# Fitting a minibinder to an OmpR family regulator

A binder at this site must cover greasy and aromatic side chains while accommodating the charges around them, mostly acids, along with a lysine. The target is a DNA-binding response regulator of the OmpR family from Streptosporangiales, and the binder has 63 residues. Every structure and outcome here is computed rather than measured, with binding predicted from a model's score for the interface.

Target: MRVLIVEDEAALADIVAEGLRDEGIAADVAYDTDSGTMLATTHKYDVIVLDRDTPALGYEDTRRRLAASRARLLVVAAPGDLETSPGADAYLTKPFTYPELIERVRALGTGGGHRVGL

Starting binder: MSRKRIRREELEAYLEIIERAGPETVLLIIEHMSRRLARDRGFTPEDLEAAREAVLSEYARRQ

Each variant swaps binder residues in the working design, the best so far, and is compared with it.

## Arginine in place of Glu24

Glu24, in the binder's second helix, forms a salt bridge with target Lys94 but sits near another acid, target Asp53. The variant is superior by the score and becomes the working design. Arginine lies against target Ala78 and Lys94. Relief from acid-acid repulsion may outweigh the lost bridge.

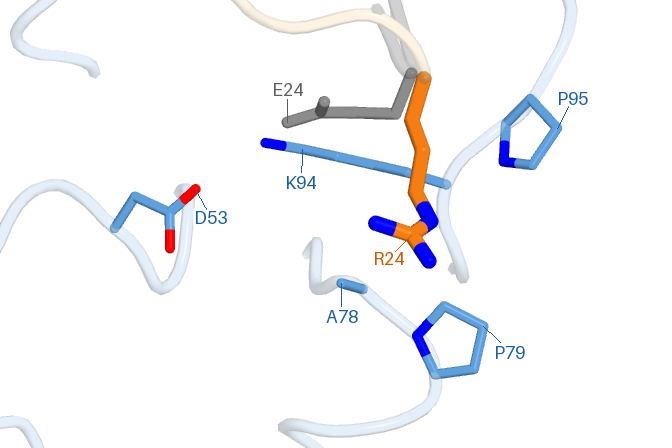
Arginine in place of Glu24 near target Asp53, Ala78 and Lys94, with the old side chain gray, the new orange and target residues blue. Dashes in these pictures mark polar contacts in a single prediction; the discussion ignores those that don't recur across predictions.

## Lysine in place of Arg24, valine in place of Glu31

Arg24 touches target Ala78 and Lys94, while Glu31, further along the helix, meets target Tyr98. By the score, this pair is far inferior. The model finds no reliable placement for the binder, and either swap could be responsible.

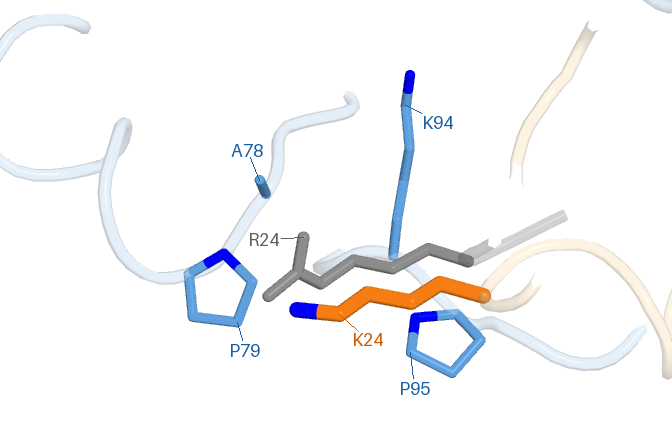
Lysine in place of Arg24 near target Ala78 and Lys94.

## Histidine in place of Ala21

Ala21, in the first helix, rests against target Leu12. The variant proves far inferior, with no dependable binding arrangement. A rigid, polar ring may fit poorly beside that leucine.

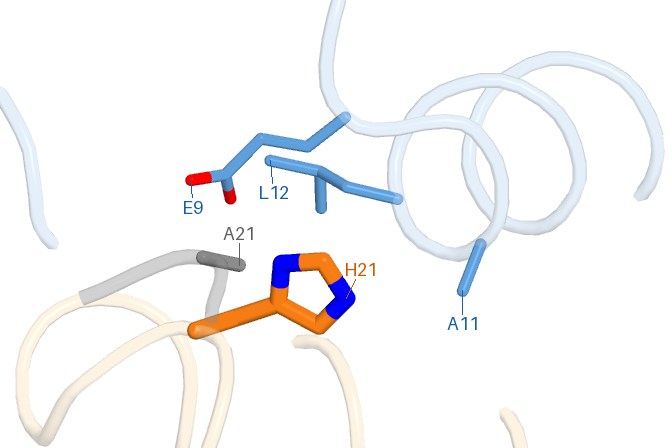
Histidine in place of Ala21 near target Glu9, Ala11 and Leu12.

## Valine in place of Ile17

Ile17, also in the first helix, touches target Ala11 and Ile15. The score rates this variant inferior. One carbon shorter, valine reaches only Ala11, so the lost nonpolar contact is the likely cost.

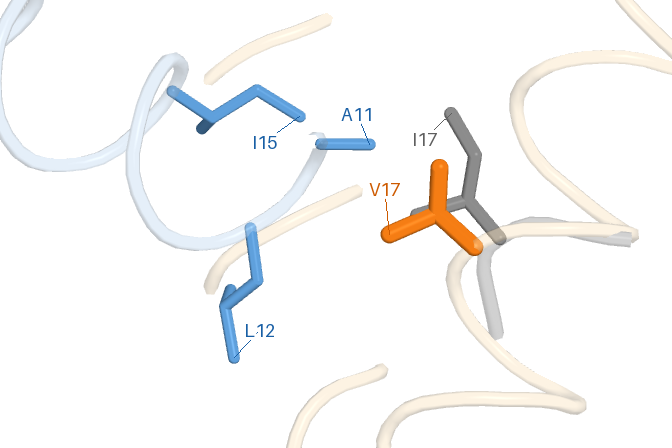
Valine in place of Ile17 near target Ala11 and Ile15.

## Threonine in place of Arg20

Arg20 extends from the first helix to form a salt bridge with target Glu9. The result is inferior. Threonine only grazes Glu9, although binder Leu27 picks up target Pro95. Losing the bridge may matter in this setting, without implying that the position requires a positive charge.

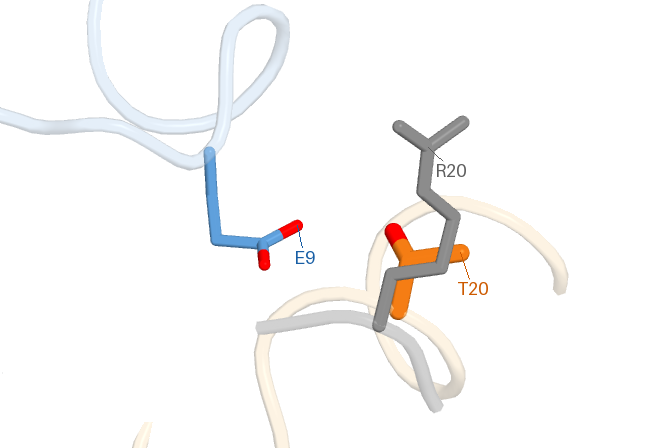
Threonine in place of Arg20 near target Glu9.

## Isoleucine in place of Glu31

Glu31 lies against target Tyr98. With this single swap the design is far inferior by the score, and its placement becomes uncertain. Glutamate may supply a polar interaction that a hydrocarbon cannot.

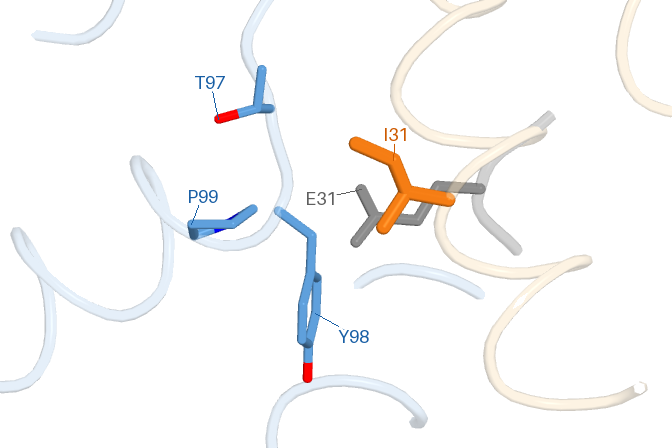
Isoleucine in place of Glu31 near target Thr97, Tyr98 and Pro99.

## Isoleucine in place of Leu28

Leu28, in the second helix, contacts the target's aromatic Phe96 and Tyr98. The variant is about level by the score, so leucine stays. Isoleucine keeps both contacts, and binder Leu27 gains target Pro95. This spot seems to tolerate either isomer.

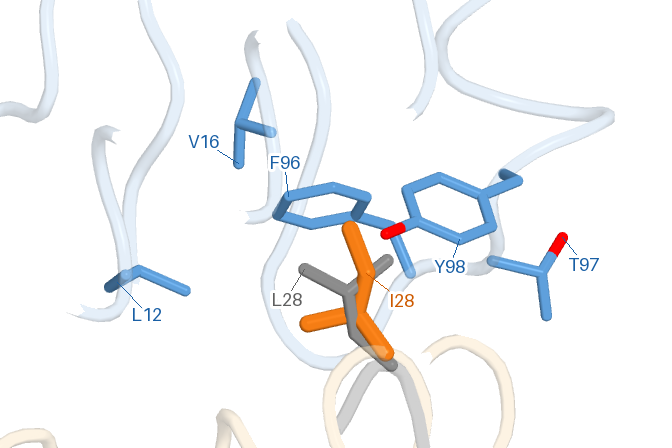
Isoleucine in place of Leu28 near target Phe96 and Tyr98.

## Leucine in place of Glu31, lysine in place of Arg35

Both old residues touch target Tyr98, and Arg35 also pairs with target Asp22. The combination comes out far inferior, without a trustworthy pose. Removing Glu31 is again suspect, but lysine's share cannot be separated.

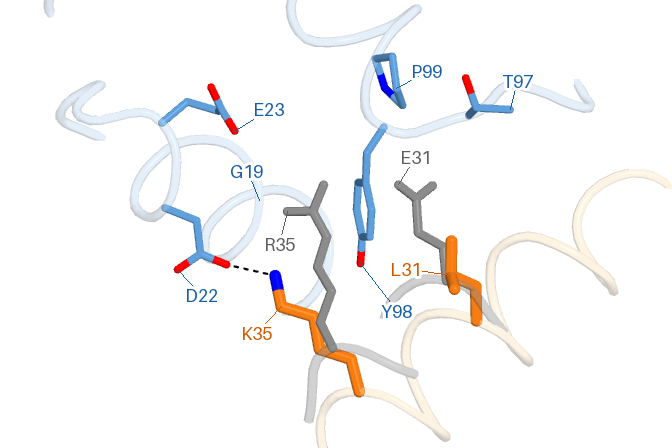
Leucine in place of Glu31 and lysine in place of Arg35 near target Asp22 and Tyr98.

## Tryptophan in place of Thr25, tyrosine in place of His32

On the second helix, Thr25 touches only target Leu12, and His32 meets target Ile15 and Tyr98. The score finds this variant superior, and both swaps carry forward.

Tryptophan spans target Leu12, Val76, Lys94 and Phe96. Tyrosine keeps histidine's contacts and adds a hydrogen bond to target Glu18. Binder Leu27 and Leu28 also gain target Pro95 and Val16, respectively. Broader coverage probably helps, though neither swap can claim the credit alone.

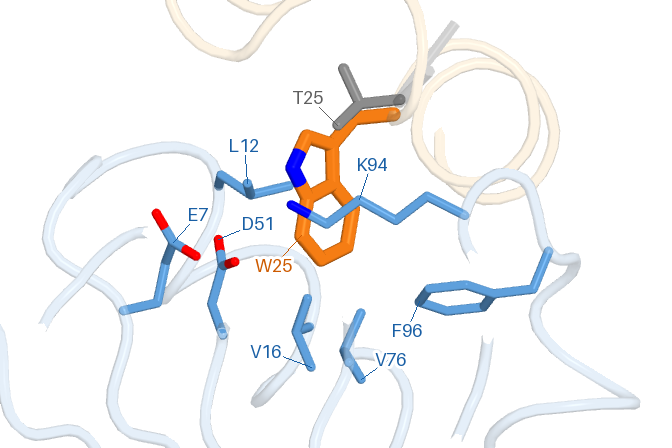
Tryptophan in place of Thr25 near target Leu12, Val76, Lys94 and Phe96.

## Leucine in place of Ala21

Ala21 offers just a methyl group to target Leu12. The leucine variant is superior and becomes the working design. It reaches target Glu9, Ala11 and Leu12, suggesting that histidine's trouble was shape or polarity rather than size alone.

Neighboring contacts shift too. Binder Ile17 loses target Ala11 and Ile15, while binder Arg24 leaves target Ala78, comes close to the like charge of target Lys94, and joins binder Trp25 against target Pro95.

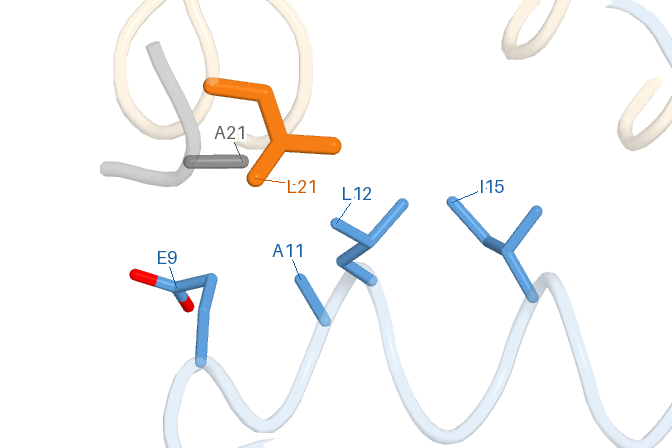
Leucine in place of Ala21 near target Glu9, Ala11 and Leu12.

## Glutamate in place of Arg20, methionine in place of Arg35

Arg20 pairs with target Glu9. Arg35 now bridges to target Asp22 and Glu23 and touches target Tyr98. This variant is superior by the score, and both swaps are kept.

Methionine lies along target Glu18 and Asp22, binder Glu31 gains target Thr97, and Glu20 sits near the like-charged target Glu9. These contacts do not readily explain the gain. Better packing might offset the lost bridges, but neither swap is tested alone.

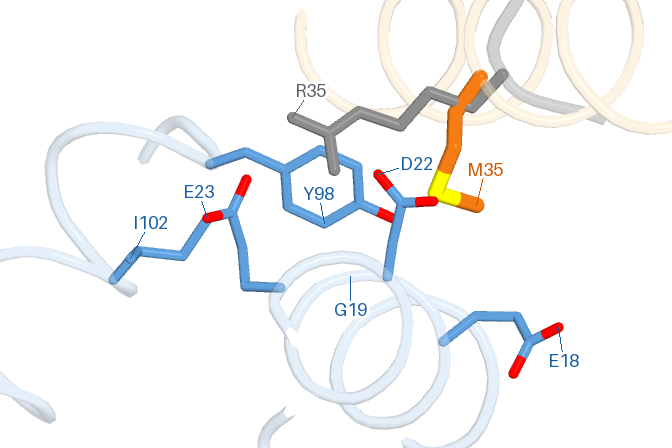
Methionine in place of Arg35 near target Glu18, Asp22 and Tyr98.

## Serine in place of Tyr32, methionine in place of Ser34

Tyr32 covers target Ile15, Glu18 and Tyr98, whereas Ser34 has no lasting target contact. The pair is far inferior. Ser32 retains only Tyr98, and Met34 also makes no stable contact. Binder Met35 gains target Tyr98 and binder Arg36 bridges to target Glu18, evidently without compensating. The missing ring is the likelier cause, though Met34 may contribute.

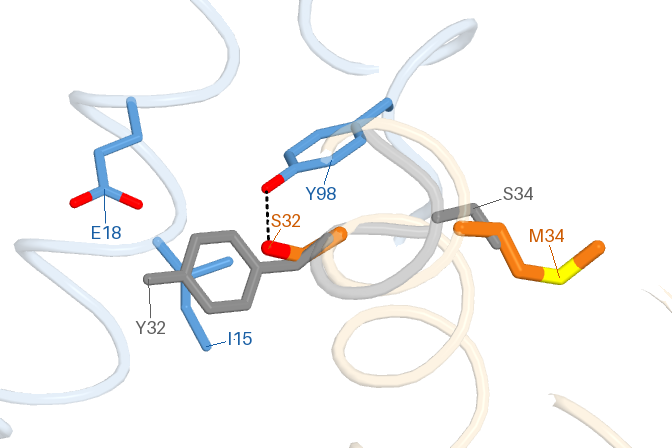
Serine in place of Tyr32 and methionine in place of Ser34, with target Ile15, Glu18 and Tyr98.

## Valine in place of Glu31

Glu31 now touches target Thr97 and Tyr98 and hydrogen-bonds to the backbone of Tyr98. Valine on its own is far inferior by the score, leaving no convincing pose. Its side chain cannot form that bond, a plausible reason for the drop.

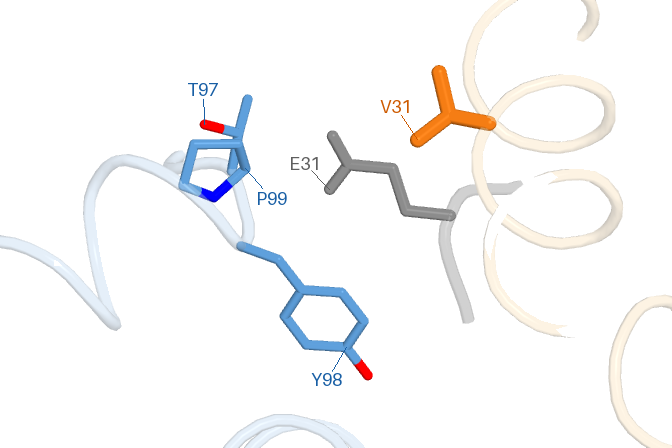
Valine in place of Glu31, laid onto the earlier design's pose near target Thr97 and Tyr98.

## Phenylalanine in place of Tyr32

Tyr32 sits against target Ile15, Glu18 and Tyr98. Removing its hydroxyl gives an inferior variant. Phenylalanine touches the same residues, so the contacts leave this unexplained. The hydroxyl may suit the acidic neighbor, although its earlier hydrogen bond is already absent from the working design.

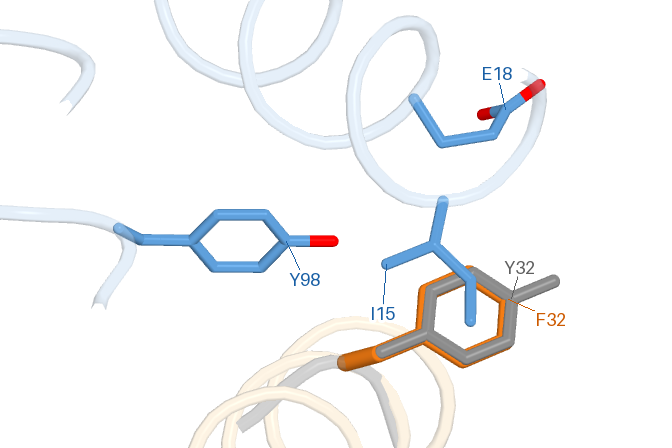
Phenylalanine in place of Tyr32 near target Ile15, Glu18 and Tyr98.

## Methionine in place of Glu31

Glu31 contacts target Thr97 and Tyr98, including the latter's backbone. Methionine scores as far inferior, and the binder has no settled position. Since methionine offers similar reach and flexibility, the carboxylate is probably what matters.

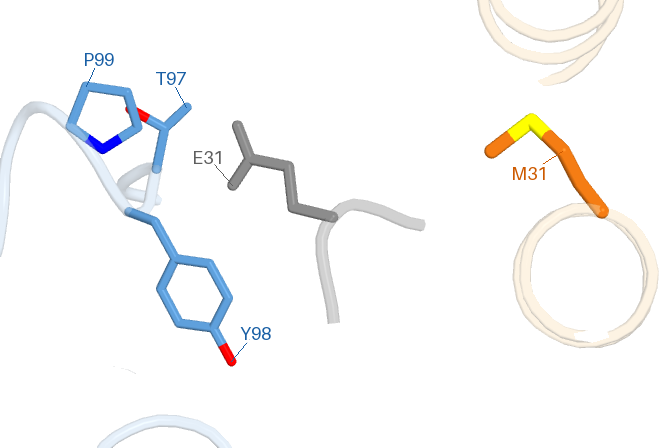
Methionine in place of Glu31, laid onto the earlier design's pose near target Thr97 and Tyr98.

## Glutamine in place of Ile29

Ile29, in the second helix, only brushes target Ile15. The variant is far inferior by the score, with no reliable pose. So slight a contact hardly explains this; perhaps isoleucine supports the binder's own fold.

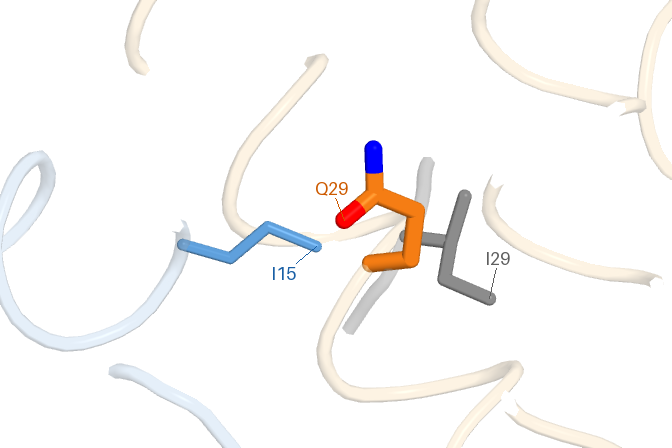
Glutamine in place of Ile29 near target Ile15.

## The resulting design

The best design overall carries Glu20, Leu21, Arg24, Trp25, Tyr32 and Met35. It is far superior to the start by the score, and its interface is predicted with confidence.

Final binder: MSRKRIRREELEAYLEIIEELGPRWVLLIIEYMSMRLARDRGFTPEDLEAAREAVLSEYARRQ

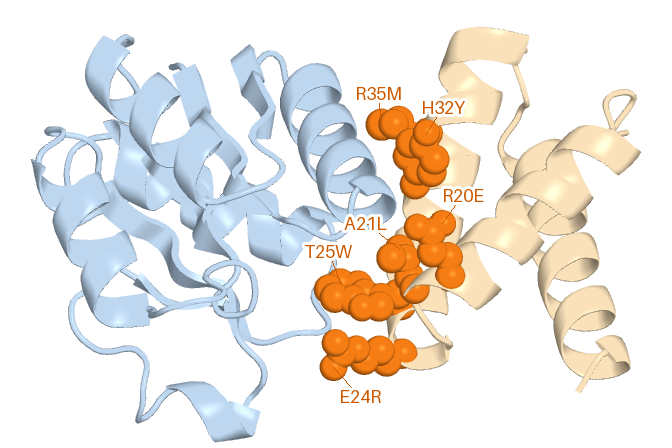
The whole final complex, with the target pale blue, the binder pale orange and side chains that differ from the start as orange spheres.

## What this target wants

The predictions favor a nonpolar and aromatic center, built mainly on the binder's second helix. Binder Leu21 and Trp25 cover target Leu12, with the tryptophan extending to target Lys94, Pro95 and Phe96. Binder position 28 takes leucine or isoleucine beside target Tyr98, and position 32 prefers tyrosine against target Ile15, Glu18 and Tyr98.

The clearest polar preference is binder Glu31, modelled as hydrogen-bonding to the backbone of target Tyr98. Every nonpolar replacement tried accompanies a large drop. Charge pairing at the rim is less decisive: binder Arg39 keeps a bridge to target Asp22, but arginine outscores glutamate at binder position 24, and binder Glu20 and Met35 are favored together despite losing bridges.

The predictions argue for keeping binder Ile17 and Ile29, and against threonine at position 20, histidine at 21, removing Tyr32's hydroxyl or ring, and above all giving up Glu31.